An isoleucine in a strand of the target, a PqqD family protein from Pseudomonas, offered the starting nanobody both a nonpolar side chain to cover and a backbone to pair with. All structures and binding outcomes described here came from computation, not from measurement.

Target sequence: MSETTYHCDGRVAISVEPREMRMSHWLYAPKVVDQQRQQVLLDLSDSLWDLIATADETPDSIELMLRKYPGDRGSVMVSVGLDSGELRIGERRVDAGQLLAALDSTLN

Starting nanobody (VHH): QVQLVETGGGLVQPGGSLRLSCTASGFTFRYSFMNWVRQAPGKGLEWLSGIAGYSGYPYYADSVKGRFTISRDNAKNTLYLQMNSLQPDDTAVYFCARLLGVGSVGSADYWGQGTQVTVSS

Modelled complex:
């Protein structure tokens, strides 16, 4: 069953559809939508990248704490710019279509 | 004004149990990665356990796996740590914290003031 949370004063919707993995781990891979522009900013919903938490928000940005199942204890922060649509892993800019590959490369 | 306030510490005999609570305010607790960290006398900070904001999936350090259970009540903005089979080397100040990396104490951006747990005969 999908769940949706609202961020940035309701401008951003983050949707997760829990998928049961091994060892009773429920994977919460996110899809992020700018509701003001009705634009998908990020879609990891078919991936193994679990949404652990959000960090502090600004009027123009939100940060997602992600971790790949069934990885080690490491995690990755992704920054989402709302007006620009820019995605960043740390200081690295990433196109939305290449986000999954870029995230997977942090594991090497 | 972010606040994390720990309660439930105290003196307990070896083999005993305690339940710690941490009440949060000033931020969106439900979406946060919430954690317990301890500091034993004369030692550094030791990450113990964290719990994801969305799935509620718990993470444990090997040193406490099987003895400690983390949980949260999002309706009450409260984090819990059930501690069983306590031993003298569990004596420490226990902190509630929000972390931005699993198991990474250096990534903490919010801290409580801590609650003392003493395990002694």
């Amino acid at each position: 069953m999908s769940e949706t949370t609202y961020h940035c004063d309701g401008r951003v919707a983050i949707s997760v559809e829990p998928r049961e993995m091994r060892m009773s781990h429920w994977l919460y891979a996110p899809k992020v939508v700018d509701q003001q522009r009705q634009q998908v900013l990020l879609d990891l919903s078919d991936s193994l990248w679990d949404l652990i938490a959000t960090a502090d928000e600004t009027p123009d940005s939100i940060e997602l704490m992600l971790r790949k199942y069934p990885g080690d204890r490491g995690s990755v922060m992704v920054s989402v710019g709302l007006d620009s649509g820019e995605l960043r892993i740390g200081e690295r800019r990433v196109d939305a279509g290449q986000l999954l590959a870029a995230l997977d490369s942090t594991l090497n | 004004q972010v606040q994390l306030v720990e309660t439930g510490g105290g003196l307990v005999q070896p083999g005993g149990s305690l339940r710690l609570s941490c009440t949060a305010s000033g931020f969106t607790f439900r979406y946060s990665f919430m954690n317990w960290v301890r500091q034993a006398p004369g030692k550094g900070l030791e990450w113990l356990s964290g719990i994801a904001g969305y799935s509620g999936y718990p993470y444990y350090a090997d040193s406490v796996k099987g003895r400690f259970t983390i949980s949260r009540d999002n309706a009450k903005n409260t984090l819990y740590l059930q501690m069983n089979s306590l031993q003298p080397d569990d004596t420490a100040v226990y902190f509630c914290a929000r972390l931005l990396g699993v198991g990474s104490v250096g990534s903490a951006d919010y801290w409580g003031q801590g609650t003392q747990v003493t395990v002694s005969s």

Residues were numbered sequentially along each chain, without an antibody scheme. The isoleucine, target Ile52, lay against binder Phe33 and Ala52 and shared a backbone hydrogen bond with binder Gly53. Binder Tyr31 and Tyr54 met target Thr5 and His7, while CDR3 reached target Asp56, Arg67 and Ser75. Each candidate was made from the running best, initially this design.

## Candidate 1: S55T and R98G

For the S55T/R98G variant, binding was expected to be far weaker than the running best's. Binder Ser55 had rested against target Tyr28, and binder Arg98 had formed a salt bridge with target Asp56. The variant could not be placed reliably. Loss of the charge pair was a plausible cause, as was crowding by the branched threonine. Neither mutation was kept.

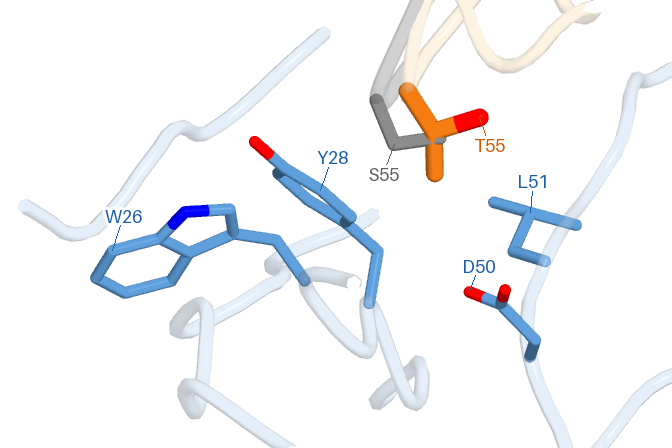
S55T near target Trp26, Tyr28, Asp50 and Leu51, with the old side chain gray, the new one orange and target residues blue. Each close-up shows one of several predicted models, with close polar atoms joined by dashes; some don't hold up in repeat predictions, and the text doesn't count them.

## Candidate 2: Y31D and Y57T

Y31D with Y57T left the binder's predicted hold on the target much looser. Binder Tyr31 in CDR1 had covered target Thr5 and His7, and binder Tyr57 in CDR2 had leaned on target His25. No dependable arrangement emerged for the variant, perhaps because the short polar replacements gave up too much aromatic surface. The starting design stood.

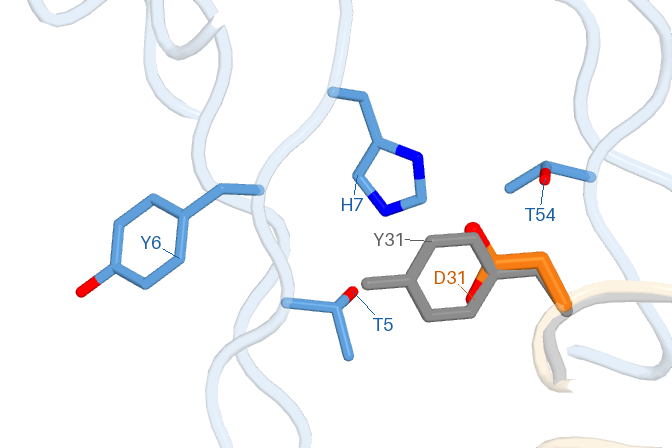
Y31D, laid onto the earlier design's pose, beside target Thr5, Tyr6, His7 and Thr54.

## Candidate 3: G101A and V102I

Following G101A and V102I, modelled binding was enhanced, and the candidate became the running best. In CDR3, Ile102 kept valine's contact with target Arg67 and its backbone hydrogen bond to target Ser75, and now also nestled against that serine. Binder Ala101, like the glycine, only grazed target Met65 and Ser75. The longer reach of isoleucine seemed the likelier contributor, although it was not tested alone.

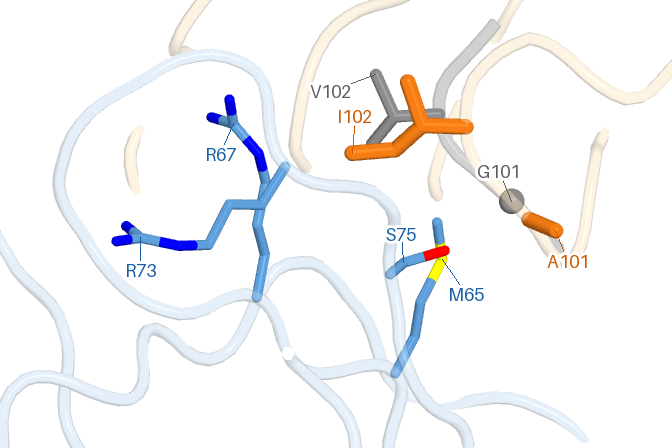
V102I and G101A with target Met65, Arg67, Arg73 and Ser75.

## Candidate 4: G53A and Y54F

With G53A and Y54F on the binder, predicted affinity increased, and both were retained. Binder Ala53 preserved the backbone bond to target Ile52 and added contact with the target's own Ala53. Binder Phe54 gave up tyrosine's hydrogen bonds to target Thr5 and His7 but stayed among target Thr5, Tyr28, Leu51, Ala53 and Thr54. This largely nonpolar patch may have suited a ring with no hydroxyl to strip of water. Elsewhere, binder Tyr31 gained a hydrogen bond to the target Tyr6 backbone, and binder Arg30 lost a salt bridge with target Glu3.

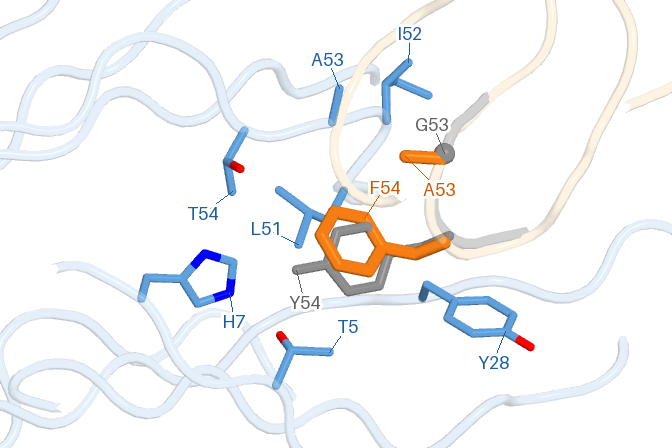
Y54F and G53A among target Thr5, His7, Tyr28, Leu51, Ile52, Ala53 and Thr54.

## Candidate 5: Y31H and F54Y

Relative to the running best, Y31H with F54Y was predicted to disfavor complex formation, and the pair was dropped. Binder His31 still met target His7 but lacked tyrosine's contact with target Thr5 and its bond to the Tyr6 backbone. Binder Tyr54 kept the ring's neighbors and added a hydrogen bond to target Thr54. Either the smaller ring at 31 or the returning hydroxyl at 54 could have been responsible.

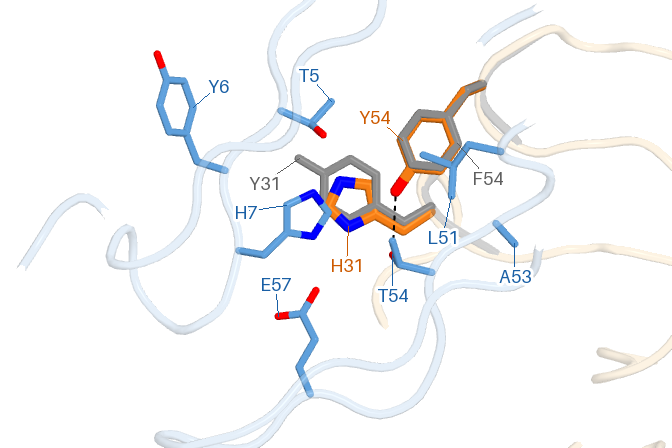
F54Y and Y31H with target Thr5, Tyr6, His7, Leu51 and Thr54.

## Candidate 6: Y31R and L100I

For the Y31R/L100I variant, expected binding was far weaker than the running best's. Binder Arg31 kept most of tyrosine's interactions and hydrogen-bonded to target His7, but neither it nor binder Phe54 now covered target Thr5. Binder Ile100 touched target Met77, as leucine had. These modest changes did not readily explain so large a decline, and the candidate was set aside.

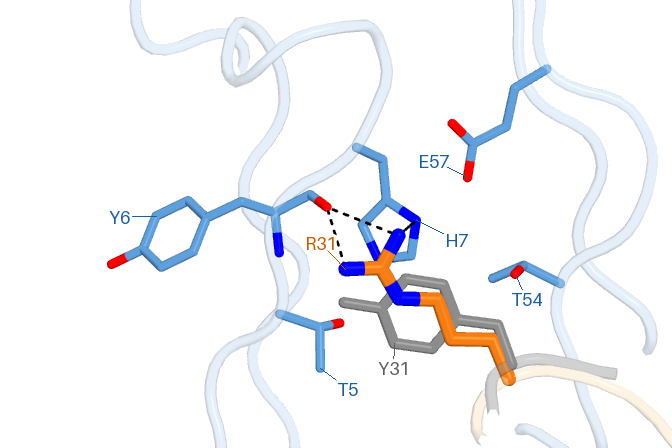
Y31R beside target Thr5, Tyr6, His7, Thr54 and Glu57.

## Candidate 7: Y31N and S104N

Y31N with S104N left the computed hold on the target about as it was, and the running best was not replaced. Binder Asn31 exchanged tyrosine's ring contacts and its bond to target Tyr6 for a hydrogen bond to target His7, keeping the backbone pairing with target Thr54. Binder position 104 made no lasting contact in either form. A compact polar group could apparently stand in for the ring at 31.

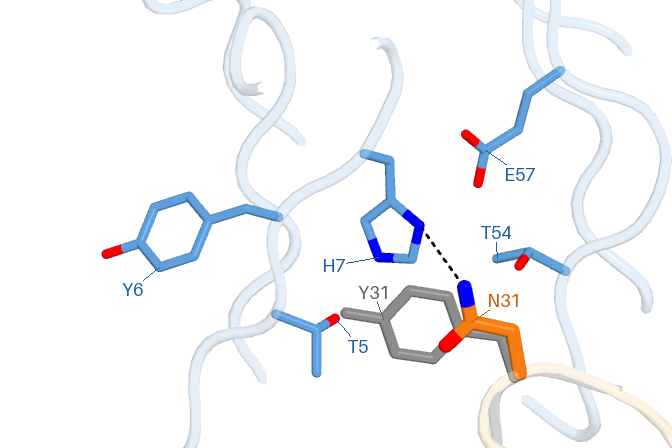
Y31N beside target Thr5, Tyr6, His7, Thr54 and Glu57.

## Candidate 8: F54P and Y57W

Following F54P and Y57W, predicted binding was sharply reduced, and both were discarded. Binder Pro54 reached target Tyr28 and Leu51 but no longer Thr5, Ala53 or Thr54. Binder Trp57 lay along target Ser24 and His25 and hydrogen-bonded to the latter. Any benefit there was probably outweighed by proline, which filled less of the patch and may have constrained the loop.

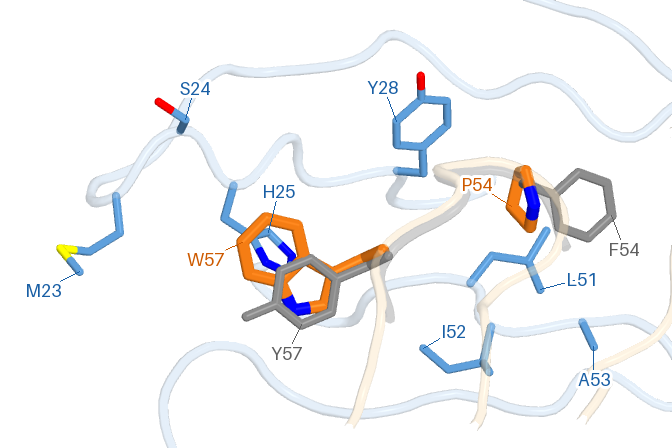
F54P and Y57W with target Ser24, His25, Tyr28, Leu51 and Ala53.

## Candidate 9: A53F and L99K

With A53F and L99K on the binder, computed affinity fell far below that of the running best, which remained in place. Binder Ala53 had sat directly against the target strand at Ile52 and Ala53, while binder Leu99 had only brushed target Met65. The variant's position was uncertain. A phenyl ring may not have fitted where the backbones met, though the new lysine charge could also have mattered.

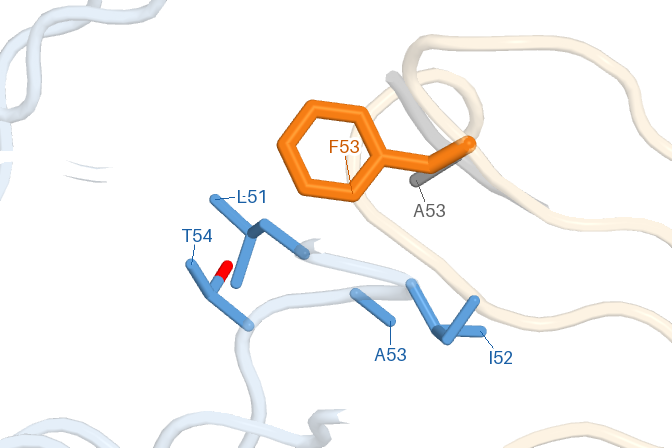
A53F beside target Leu51, Ile52, Ala53 and Thr54.

## Candidate 10: F54Q and Y57K

Relative to the running best, F54Q with Y57K seemed in the model to strongly disfavor complex formation, and neither was adopted. The mutations removed the binder rings that had covered the patch around target Leu51 and rested on target His25. No trustworthy complex was obtained, but flexible polar chains were presumably poor substitutes for flat aromatic faces.

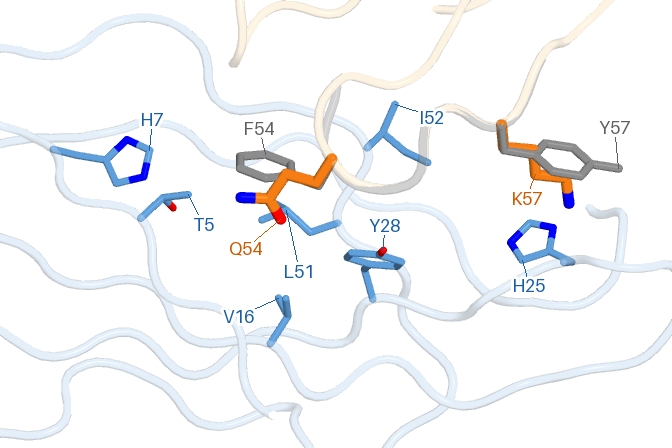
F54Q and Y57K, laid onto the earlier design's pose, with target Thr5, His7, His25, Tyr28 and Leu51.

## Candidate 11: A52Y and A53D

For the A52Y/A53D variant, binding was expected to be much weaker than the running best's. Both binder alanines had engaged target Ile52, the first by close contact and the second through its backbone. The variant had no well-defined placement. So close an approach probably left little room for tyrosine and little water for a carboxylate, and the alanines stayed.

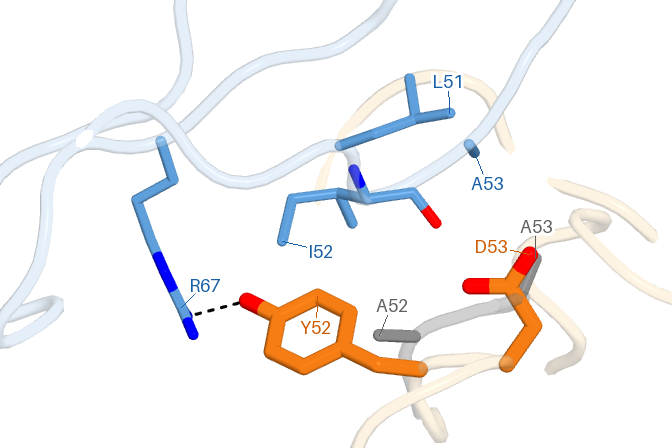
A52Y and A53D with target Leu51, Ile52, Ala53 and Arg67.

## Candidate 12: Y31H and S104D

Y31H with S104D left the binder's predicted hold tighter, making this the running best. Binder His31 gave up target Thr5 and Tyr6 but stayed against target His7 and hydrogen-bonded to both His7 and Glu57, as suits a ring able to donate and accept. Binder Phe54 gained contact with target His7, and binder Ile102 with target Ile52. Binder Asp104 had no persistent partner. Alongside F54Y in candidate 5, the same histidine had lacked these hydrogen bonds, so its value appeared to depend on context, and an indirect contribution from Asp104 could not be excluded.

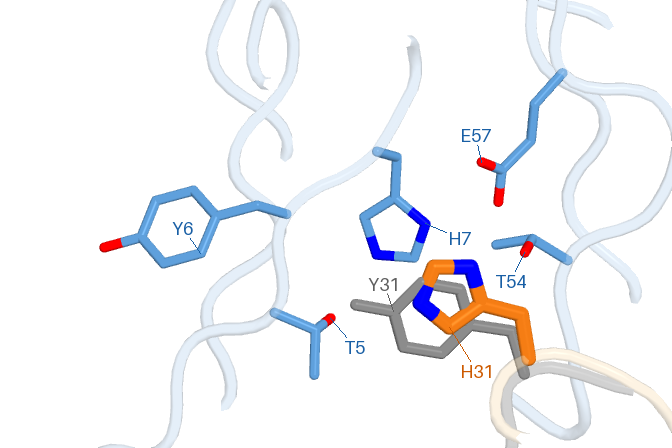
Y31H beside target Thr5, Tyr6, His7, Thr54 and Glu57.

## Candidate 13: H31R and L100S

Following H31R and L100S, modelled binding was greatly reduced, and the pair was rejected. Binder Arg31 formed a salt bridge with target Glu57 and bonded to the target Tyr6 backbone. Binder Ser100 made a backbone hydrogen bond to target Ser75 but lost leucine's contact with target Met77, while binder Ile102 lost target Ile52 and its own bond to Ser75. The new polar links apparently did not repay the loosening of CDR3, although arginine itself may have been unfavorable.

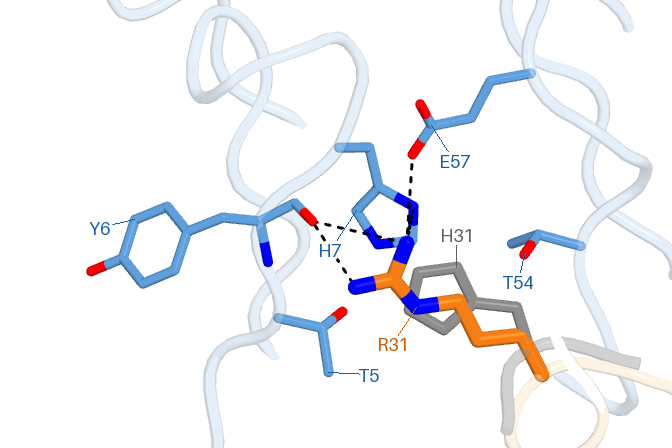
H31R beside target Thr5, Tyr6, His7, Thr54 and Glu57.

## Candidate 14: S55Y and Y59H

With S55Y and Y59H on the binder, predicted affinity decreased steeply, and neither was kept. Binder Tyr55 extended beyond target Tyr28 to Glu3 and Val16. Binder His59 left target Arg67 and hydrogen-bonded to target Trp26 and Tyr28. The nanobody shifted on the target, and its Phe54 parted from target Tyr28, suggesting that the new contacts came at the expense of the established fit.

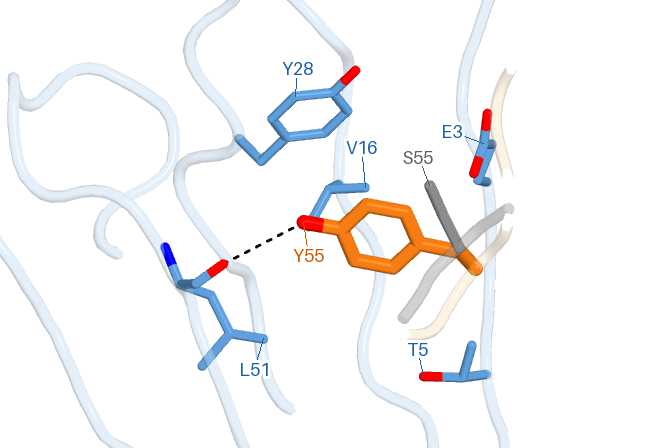
S55Y, with the old binder laid onto the new pose, near target Glu3, Thr5, Val16, Tyr28 and Leu51.

## Candidate 15: F33N and F54V

Relative to the running best, F33N with F54V was computed to disfavor complex formation heavily. Binder Phe33 had spanned target Ile52 and Met65, and binder Phe54 had filled the patch between target Thr5 and Leu51. The variant could not be positioned with confidence. Shrinking both rings probably removed much of the buried nonpolar surface, and the phenylalanines were retained.

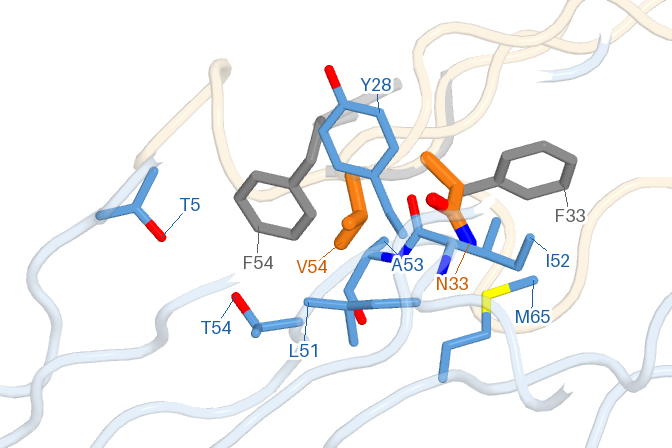
F54V and F33N, laid onto the earlier design's pose, with target Thr5, Tyr28, Leu51, Ile52 and Met65.

## Candidate 16: F54W and L100W

For the F54W/L100W variant, expected binding was far weaker, and the running best stood. Binder Trp54 gained target Ile52 but lost Thr5 and His7, while binder Trp100 spread from target Met77 onto Thr54, Ala55 and Met65. Binder His31 lost its hydrogen bonds to target His7 and Glu57, and binder Ala53 drew away from target Ala53. The larger rings may have propped the surfaces apart.

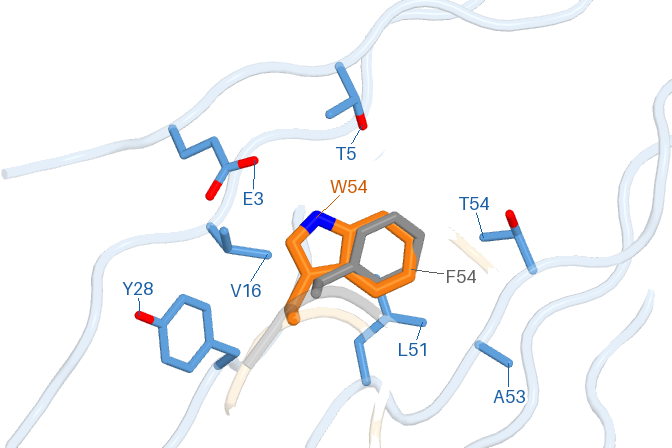
F54W among target Thr5, Val16, Tyr28, Leu51, Ala53 and Thr54.

## Candidate 17: H31G and F54Y

H31G with F54Y left the modelled hold on the target far looser and was not taken further. Binder Gly31 bonded only to target Thr54, having no side chain for His7 or Glu57. Binder Tyr54 hydrogen-bonded to target Thr5 but lost His7, Ala53 and Thr54. Although binder Arg30 regained target Glu3, binder Tyr59 left target Arg67 and binder Ile102 left target Ile52, so the disturbance seemed to spread across the interface.

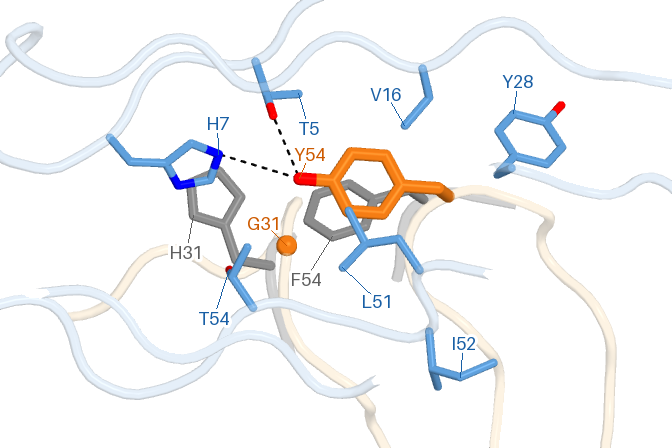
F54Y and H31G with target Thr5, His7, Tyr28, Leu51 and Thr54.

## Candidate 18: H31Y and Y57E

Following H31Y and Y57E, predicted binding was reduced, and the running best was unchanged. Binder Tyr31 recovered target Thr5 and the Tyr6 backbone but forfeited the hydrogen bonds to target His7 and Glu57. Binder Glu57 replaced ring contact on target His25 with a hydrogen bond. The contacts gained by binder Phe54 and Ile102 in candidate 12 disappeared although Asp104 remained, which hinted that His31 supported them, but Y57E could also have been responsible.

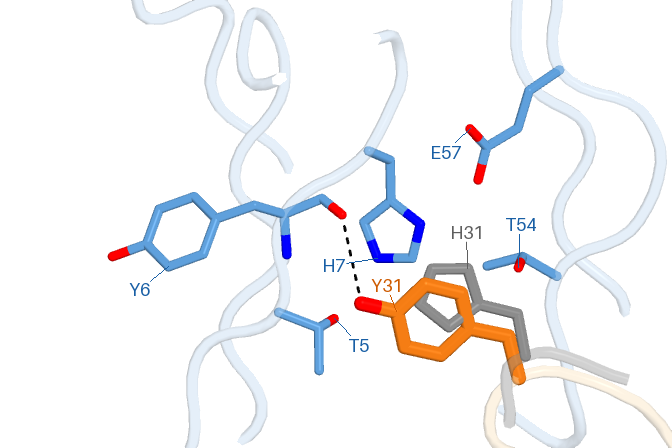
H31Y beside target Thr5, Tyr6, His7, Thr54 and Glu57.

## Candidate 19: F54Y and L100S

With F54Y and L100S on the binder, computed affinity decreased greatly, and both were dropped. Binder Tyr54 hydrogen-bonded to target Thr54 but left target His7, and binder Ser100 only skimmed target Met65, Ser75 and Met77. Binder His31 lost its bonds to target His7 and Glu57, which had also been absent alongside Tyr54 in candidate 5. The hydroxyl may have unsettled that network while serine weakened the nonpolar contact of CDR3.

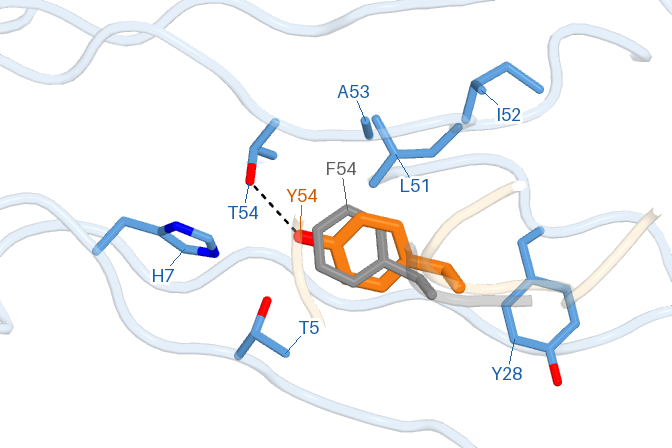
F54Y among target Thr5, His7, Tyr28, Leu51, Ala53 and Thr54.

## The resulting design

The overall best was candidate 12, which carried Y31H, G53A, Y54F, G101A, V102I and S104D. It was predicted to bind far better than the starting nanobody, and its interface was modelled with confidence.

Final sequence: QVQLVETGGGLVQPGGSLRLSCTASGFTFRHSFMNWVRQAPGKGLEWLSGIAAFSGYPYYADSVKGRFTISRDNAKNTLYLQMNSLQPDDTAVYFCARLLAIGDVGSADYWGQGTQVTVSS

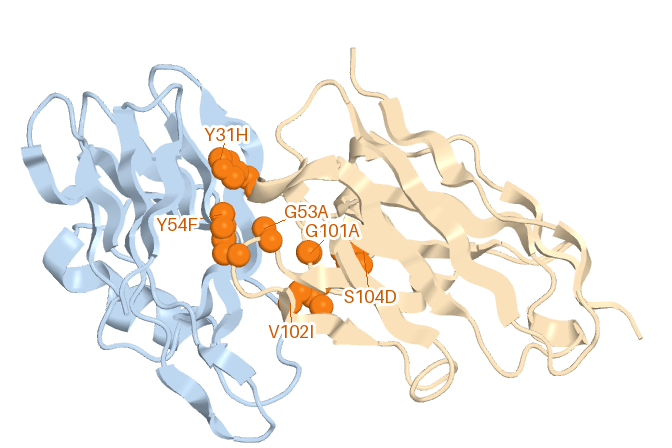
The whole final complex, with the target pale blue, the binder pale orange and side chains that differ from the start as orange spheres.

Because mutations came in pairs, preferences at single positions remained inferences. The predictions favored a binder that approached the target strand closely, with backbone hydrogen bonds from binder position 53 to target Ile52 and from binder position 31 to target Thr54. Small alanines at binder positions 52 and 53 suited that approach, flanked by binder Phe33 over target Ile52 and Met65 and binder Phe54 in the patch around target Tyr28 and Leu51. At binder position 31, the best design had a histidine linking target His7 and Glu57, though tyrosine and asparagine were also accommodated.

Around this core, the favored designs kept binder Ser55 by target Tyr28, binder Tyr57 and Tyr59 against target His25 and Arg67, and binder Arg98 paired with target Asp56. Aliphatic side chains served in CDR3, with Leu100 on target Met77 and Ile102 among target Ile52, Arg67 and Ser75. The predictions went against candidates that put bulk or charge at binder positions 52 and 53, placed arginine, aspartate or glycine at 31, or replaced Phe54, Tyr57 or Leu100. They favored a close, largely nonpolar fit over extra hydrogen bonds or larger side chains gained at its expense.